# Reading mutations in a minibinder against a PqqD family protein

The target is a PqqD family protein from Chloroflexota.

Target sequence: MKRIEITLRDQPHQSPNAVSETVDGQAVIINLAKGTYISLNETGSFLWDRLDGKTSLESIAQALAEAYDVDITITRPDVLDLARELLHEGLITLAAERA

Starting binder sequence: SVPFLGEYEKGKLESDDLEEYAPLAKLIIFIIKENFPNAEIERLIIEPGEYVNTTIVFEDLETGDVYTIVLKFKEDEPLEKVRELLLKAIKEVQ

Predicted complex (target, then binder):
Amino acid sequence: MKRIEITLRDQPHQSPNAVSETVDGQAVIINLAKGTYISLNETGSFLWDRLDGKTSLESIAQALAEAYDVDITITRPDVLDLARELLHEGLITLAAERA
Amino acid sequence: SVPFLGEYEKGKLESDDLEEYAPLAKLIIFIIKENFPNAEIERLIIEPGEYVNTTIVFEDLETGDVYTIVLKFKEDEPLEKVRELLLKAIKEVQ
């Protein structure tokens, strides 16, 4: 039995079902399959814009800590929490690679 | 201070042709949030046809006020004109 658990090593990418636009650092994302939207604040949008399948969640947490002068011990769990929400909403997929 | 990463709003979009109307939906959401920064959009309904009927129901979470905006425009109306119609409607409810 497999558990799917997001970790800081994961490199998620935006789902092909997601259509988004970012204006003034704030993203609006529509899930075309579900008929839902999510609106992210500046820091959430920072994360969203970096979900390119090649950037780890740890790297994003470090970038947030540096950009906003916030302790990494705060940004790591916050990044994981938002990534879990985006996965639950069907807006991201994890890299398909298995070692 | 740094905005909290977990603060976000979400809601439902009701449209038969959502992929076709996603650009309109995004424009409306941006304009509402720009003019009502504490808004939570409860419903955004886009009804296609010769005239597109759009209903936006949202709450200003700071005040608890609930707003309903209804727009009607021709399907081929440029989005910049729709922006103007929405801004006018916003001014009328403020």

Every structure and binding outcome here is a computed prediction, not a measurement.

## Trial 1: P3N

Does the binder mutation P3N improve predicted binding over the starting design?

Prediction: No, it is a large regression. Binder P3 lies in a loop and has no steady target contact, yet with asparagine the binder cannot be placed reliably. Proline's rigidity may help shape this loop. The starting design remains the baseline, the best design so far.

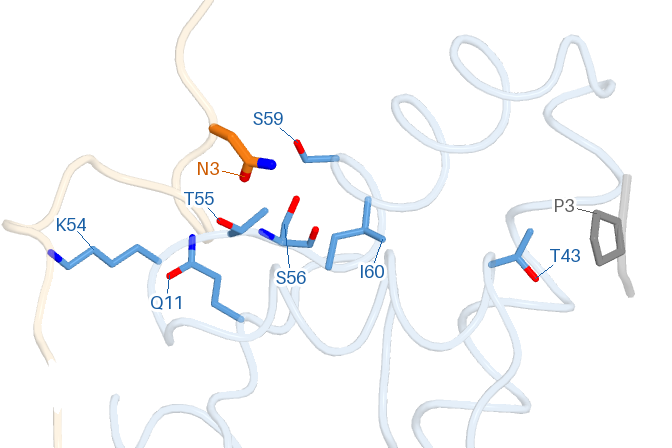
P3N laid onto the earlier pose near target T43 and K54, with the old side chain gray, the new one orange and target residues blue. In every panel, a dashed line is a polar contact in that particular model; the discussion ignores those that don't recur across predictions.

## Trial 2: E9G+E40N

Where does E9G+E40N stand relative to the baseline in predicted binding?

Prediction: Far ahead, and both mutations carry forward. In the binder's first strand, G9 keeps the backbone pairing with target S39 and adds another hydrogen bond to it. N40, in the second strand, grazes target Y37, where glutamate had no steady contact. Glycine's flexibility may ease strand pairing, but neither mutation can be credited alone.

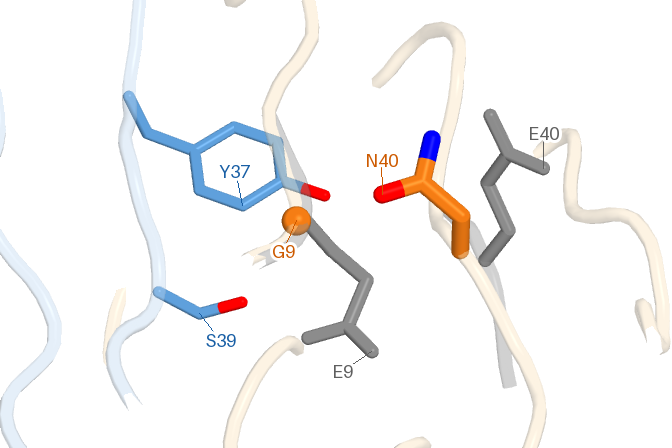
E9G+E40N with target Y37 and S39.

## Trial 3: I41W

Does predicted binding get worse or better with I41W?

Prediction: Much worse, most likely. Binder I41, in the second strand, rests against target Y37 and makes a backbone hydrogen bond to it. Tryptophan keeps the packing but loses that bond, and binder G9 loses its extra bond to target S39. The bulky ring probably crowds this region.

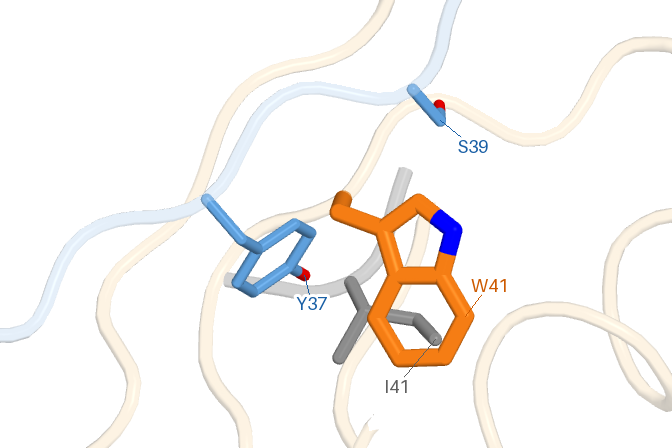
I41W with target Y37 and S39.

## Trial 4: K26F+N40F

Is K26F+N40F expected to be a stronger binder than the baseline, or a weaker one?

Prediction: Neither; it binds about equally and is not kept. In the binder's first helix, K26 contacts target E21 and I30, while phenylalanine also reaches V19, S20 and V28. Binder F40 loses the light touch on target Y37. The two effects could be small or could cancel.

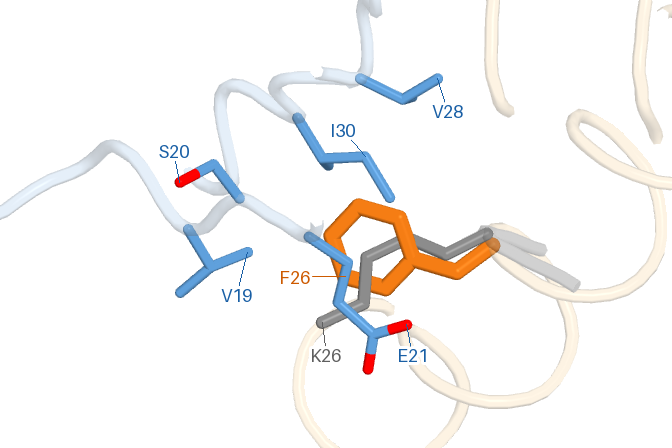
K26F with target V19, S20, E21, V28 and I30.

## Trial 5: L5R+L13D

If we introduce L5R+L13D, should we expect the binder to improve?

Prediction: No, expect a steep decline. Binder loop residue L5 nestles among target helix residues including L64, V79 and L82, while first-strand L13 lies against target I30, T36 and Y37. The variant has no dependable bound structure. Burying charges on these largely nonpolar patches is probably costly, though either mutation could dominate.

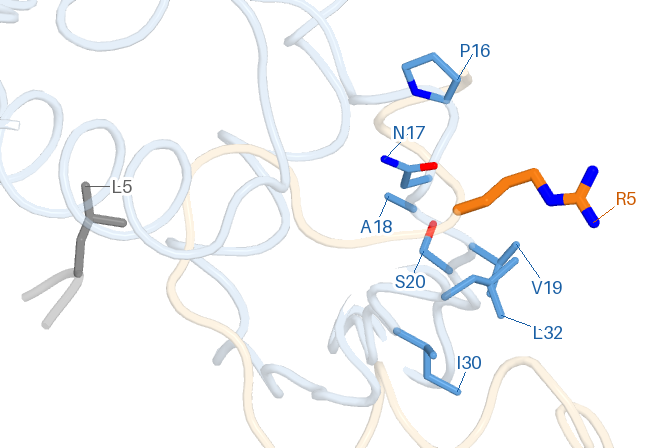
L5R laid onto the earlier pose, with target residues including V19, S20, I30 and L32.

## Trial 6: G11S

Would G11S tighten or loosen the modelled grip on the target?

Prediction: Loosen it greatly. Binder G11, in the first strand, pairs with the backbone of target Y37. With serine, no convincing complex forms in the model, suggesting that even a small side chain interferes here.

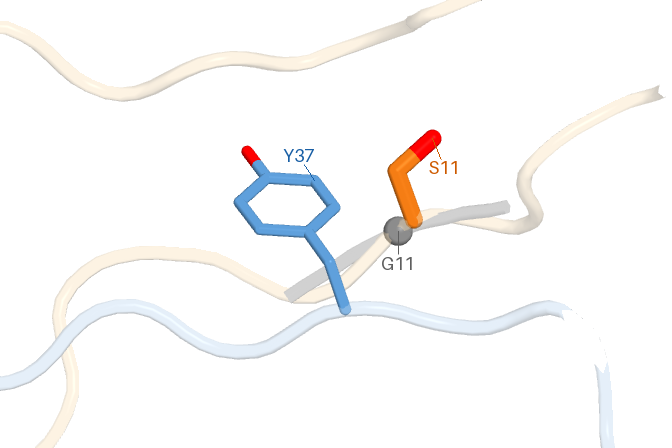
G11S with target Y37.

## Trial 7: G11Y

Does G11Y represent an improvement in predicted binding?

Prediction: No, a severe regression. Glycine's backbone pairing with target Y37 again gives way to an uncertain placement. Since small and large replacements both fail, the position probably needs glycine's tiny size or backbone freedom.

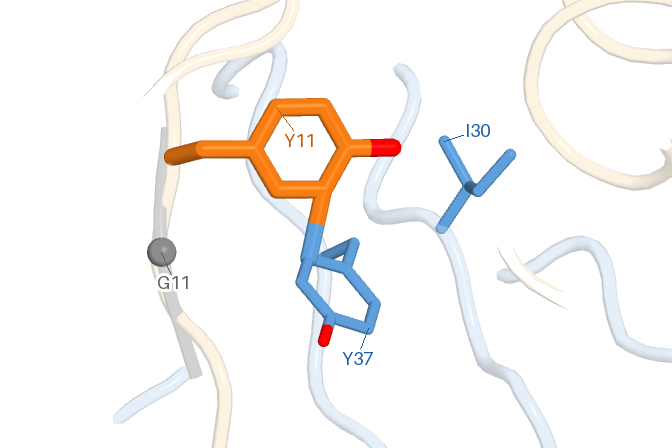
G11Y with target I30 and Y37.

## Trial 8: F4E+F30E

Where does F4E+F30E rank against the baseline in predicted binding?

Prediction: Far behind. In the binder's loop, E4 keeps the backbone hydrogen bond to target N41 but loses phenylalanine's contact with T43. In the binder's helix, F30 covers target E21, T22, V23 and V28, whereas glutamate packs only against V23 and sits near the negative E21. Lost packing and charge repulsion plausibly both contribute.

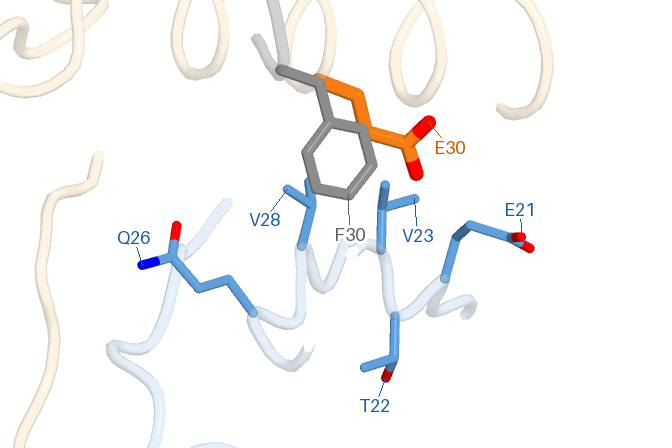
F30E with target E21, T22, V23, Q26 and V28.

## Trial 9: E19A

Is binding expected to get worse or better with E19A?

Prediction: Worse, most likely. This binder helix position touches target L32 with either side chain. Elsewhere, backbone hydrogen bonds rearrange and binder Y8 loses its contact with target L82 and its bond to E85. The local contact does not explain the decline.

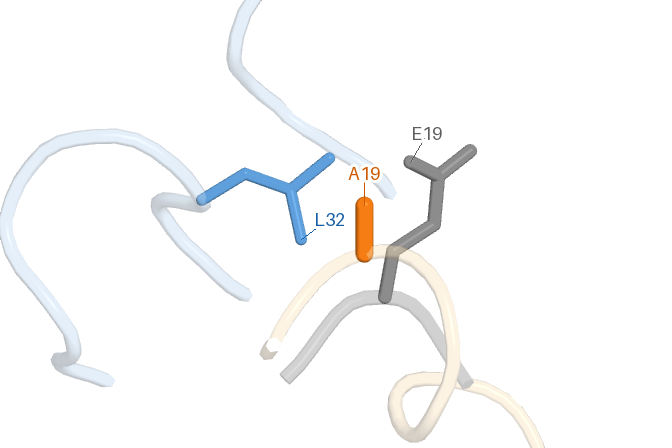
E19A with target L32.

## Trial 10: V2H+K12L

Which better describes V2H+K12L in the model: stronger than the baseline, or weaker?

Prediction: Neither; it is roughly equivalent, so the baseline stays. Binder loop residue V2 leans on target I74, while histidine only brushes target E85. First-strand position 12 skims target G35 and T36 as lysine or leucine. The binder shifts, its F4 gaining contact with target G44 as its L5 leaves target T43 and L64, perhaps an even trade.

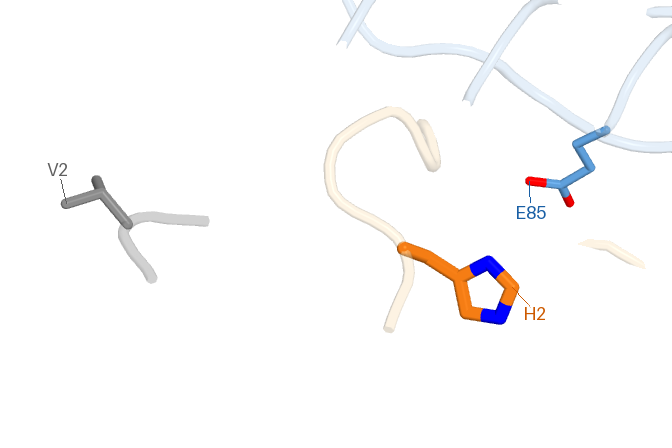
V2H with target E85, the old binder laid onto the new pose.

## Trial 11: N40L

Should we expect N40L to improve the binder?

Prediction: No, expect a large decline. Leucine loses asparagine's faint contact with target Y37, and binder E7 loses a backbone hydrogen bond to target N41. These changes hardly explain the size of the drop. A simple need for polarity is doubtful, because phenylalanine is tolerated here alongside K26F.

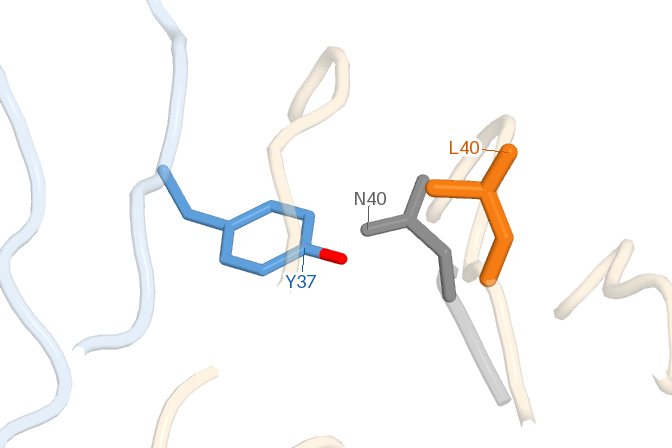
N40L with target Y37.

## Trial 12: I29L

Would I29L tighten or loosen the predicted grip?

Prediction: Loosen it. Binder helix residue I29 sits against target V28 and Y37. Leucine keeps both and adds target I30, but binder L18 loses its own contact with I30, and binder E34 approaches the like-charged target D24. The different branching may disturb neighboring packing.

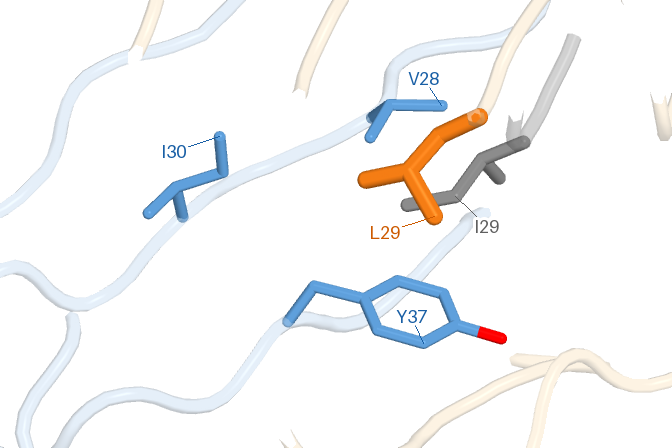
I29L with target V28, I30 and Y37.

## Trial 13: F30K

Does F30K improve computed binding to the target?

Prediction: No, it is a major regression. Lysine forms a salt bridge with target E21 and still touches V23, but loses phenylalanine's contacts with T22 and V28. Binder L13, L18 and E19 also lose contacts. A complementary charge apparently cannot replace the ring's broad nonpolar surface.

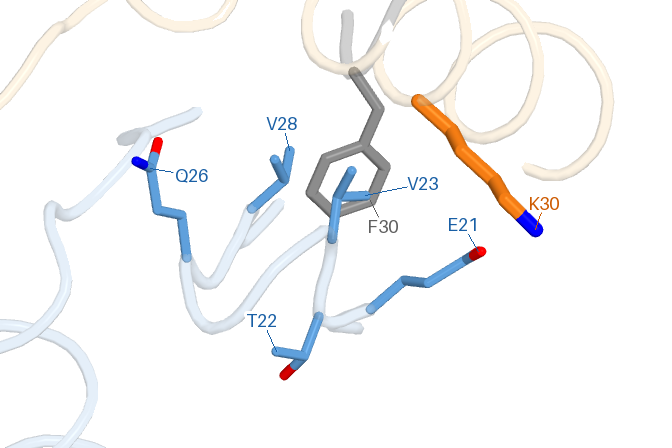
F30K with target E21, T22, V23, Q26 and V28.

## Trial 14: I41V

Where does I41V stand against the baseline in modelled binding?

Prediction: Ahead, so V41 joins G9 and N40 in the baseline. Valine preserves both the packing and the backbone hydrogen bond with target Y37, while binder Y8 loses contact with target L40. No new contact explains the gain, but together with I41W it suggests that a compact side chain fits best.

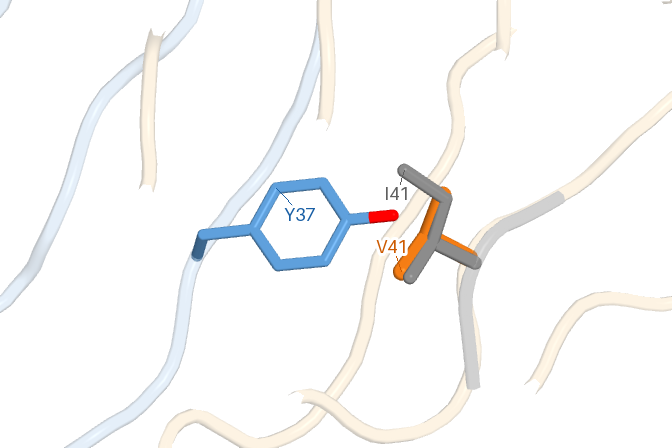
I41V with target Y37.

## Trial 15: K12E

Does K12E make predicted binding worse or better?

Prediction: Most likely neither, and it is not kept. Lysine lightly touches target G35, T36 and Y37, and glutamate just reaches the first two. The charge reversal probably matters little because this side chain is peripheral.

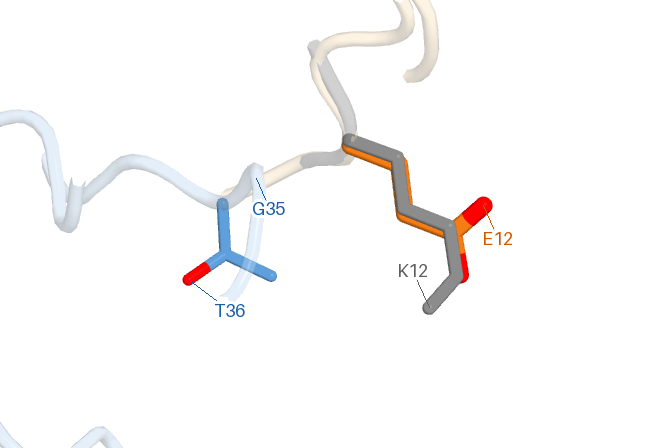
K12E with target G35 and T36.

## Trial 16: Y8Q+K10E+K26L

Is Y8Q+K10E+K26L predicted to be a stronger or weaker binder than the baseline?

Prediction: A stronger binder, and all three mutations carry forward. In the binder's first strand, Q8 trades tyrosine's contacts with target I38, L82 and E85 for backbone pairing with S39 and packing against L40 and N41. Binder E10 gives up lysine's salt bridges to target E85 and E89. In the helix, L26 keeps target V28 and I30 and swaps E21 for S20. Binder F4 also gains contacts with target T43, Y68 and V70. Better strand pairing and nonpolar packing may outweigh the lost salt bridges, but the individual contributions are unresolved.

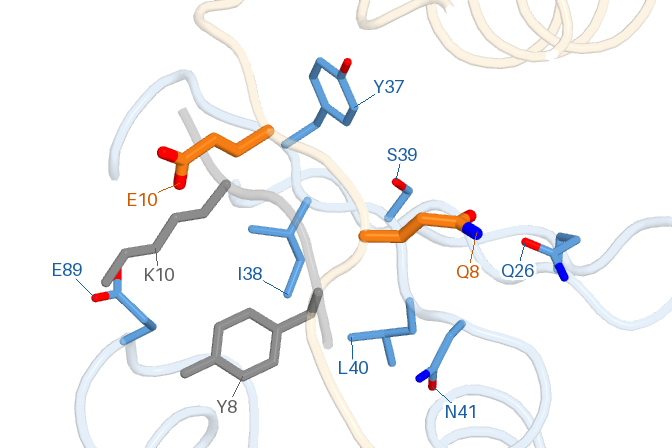
Y8Q+K10E with target residues including I38, S39, L40, N41 and E89.

## Trial 17: F30E

If we introduce F30E alone, should we expect an improvement?

Prediction: No, expect a decline. Glutamate again approaches target E21 and retains only V23 among the ring's packing partners. A new hydrogen bond from binder Q8 to target Q26 does not compensate. The isolated mutation supports the inference that this patch prefers a nonpolar partner.

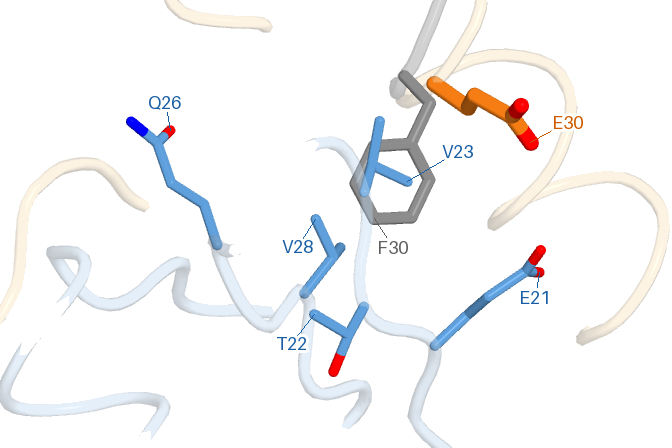
F30E with target E21, T22, V23, Q26 and V28.

## Trial 18: E10Y+L13F+F30Y

Would E10Y+L13F+F30Y tighten or loosen the modelled grip?

Prediction: Loosen it. Binder Y10 settles against target T36 and I38, where glutamate made only glancing contact. However, binder F13 loses target T36 and Y37 while keeping I30 and the backbone bond to G35, and binder Y30 retains only target V23. The larger residues at 13 and 30 may fit poorly, though no mutation is isolated.

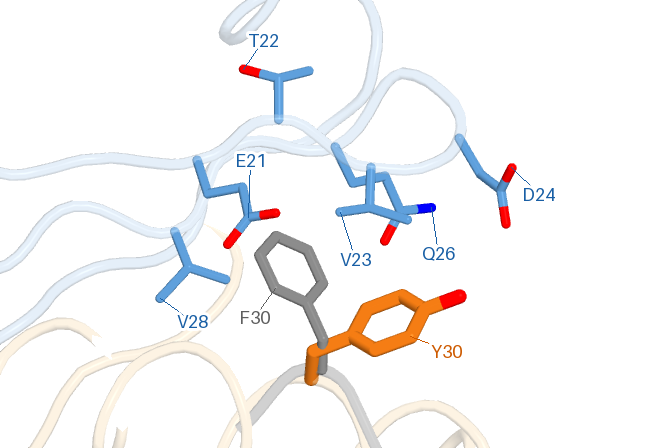
F30Y with target E21, T22, V23, D24, Q26 and V28.

## Trial 19: S1N

Does S1N represent an improvement in predicted binding?

Prediction: No; binding is about the same, and the baseline stays. The binder's terminal serine just grazes target D78, and asparagine has no lasting contact, so there is probably little to lose.

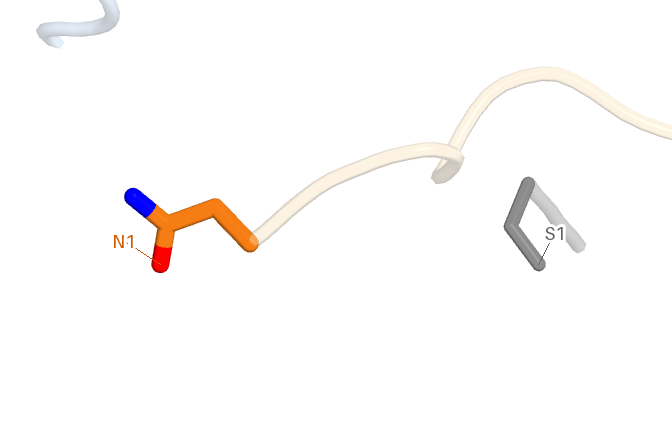
S1N, the old binder laid onto the new pose, with no target residue close enough to draw.

## What this target wants from a binder

The best design overall is that of trial 16, carrying Y8Q+E9G+K10E+K26L+E40N+I41V. It is predicted to bind far better than the starting design, with a confidently modelled interface.

Final binder sequence: SVPFLGEQGEGKLESDDLEEYAPLALLIIFIIKENFPNANVERLIIEPGEYVNTTIVFEDLETGDVYTIVLKFKEDEPLEKVRELLLKAIKEVQ

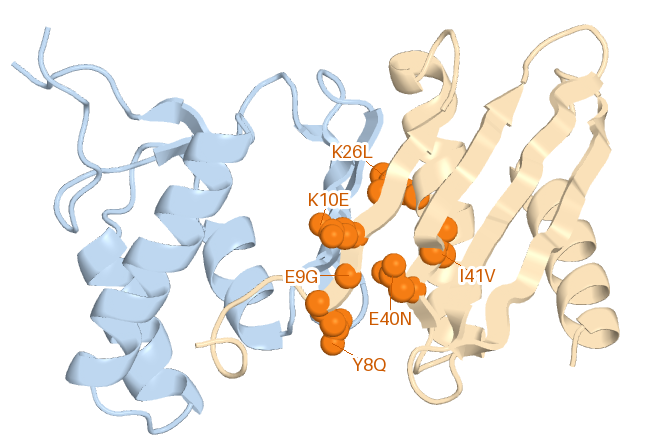
The whole final complex, with the target pale blue, the binder pale orange and side chains that differ from the start as orange spheres.

The predictions favor a binder strand that pairs its backbone with target G35, Y37 and S39 through binder L13, G11, G9 and Q8. They favor glycine at 11 and, in the second strand, asparagine at 40 and a compact valine at 41 against target Y37. Salt bridges from position 10 appear dispensable, and positions 1 and 12 tolerate the changes tried.

Around that strand, the predictions favor well-fitted nonpolar side chains: binder F4 and L5 against the target's helices, and binder L13, L26, I29 and F30 across the strand surface bearing target V23, V28, I30 and Y37. They also favor retaining binder P3 and E19, for less clear reasons. They disfavor charge at 30, charges at 5 and 13 together, any tested side chain at 11, leucine at 29 or 40, and a bulky ring at 41.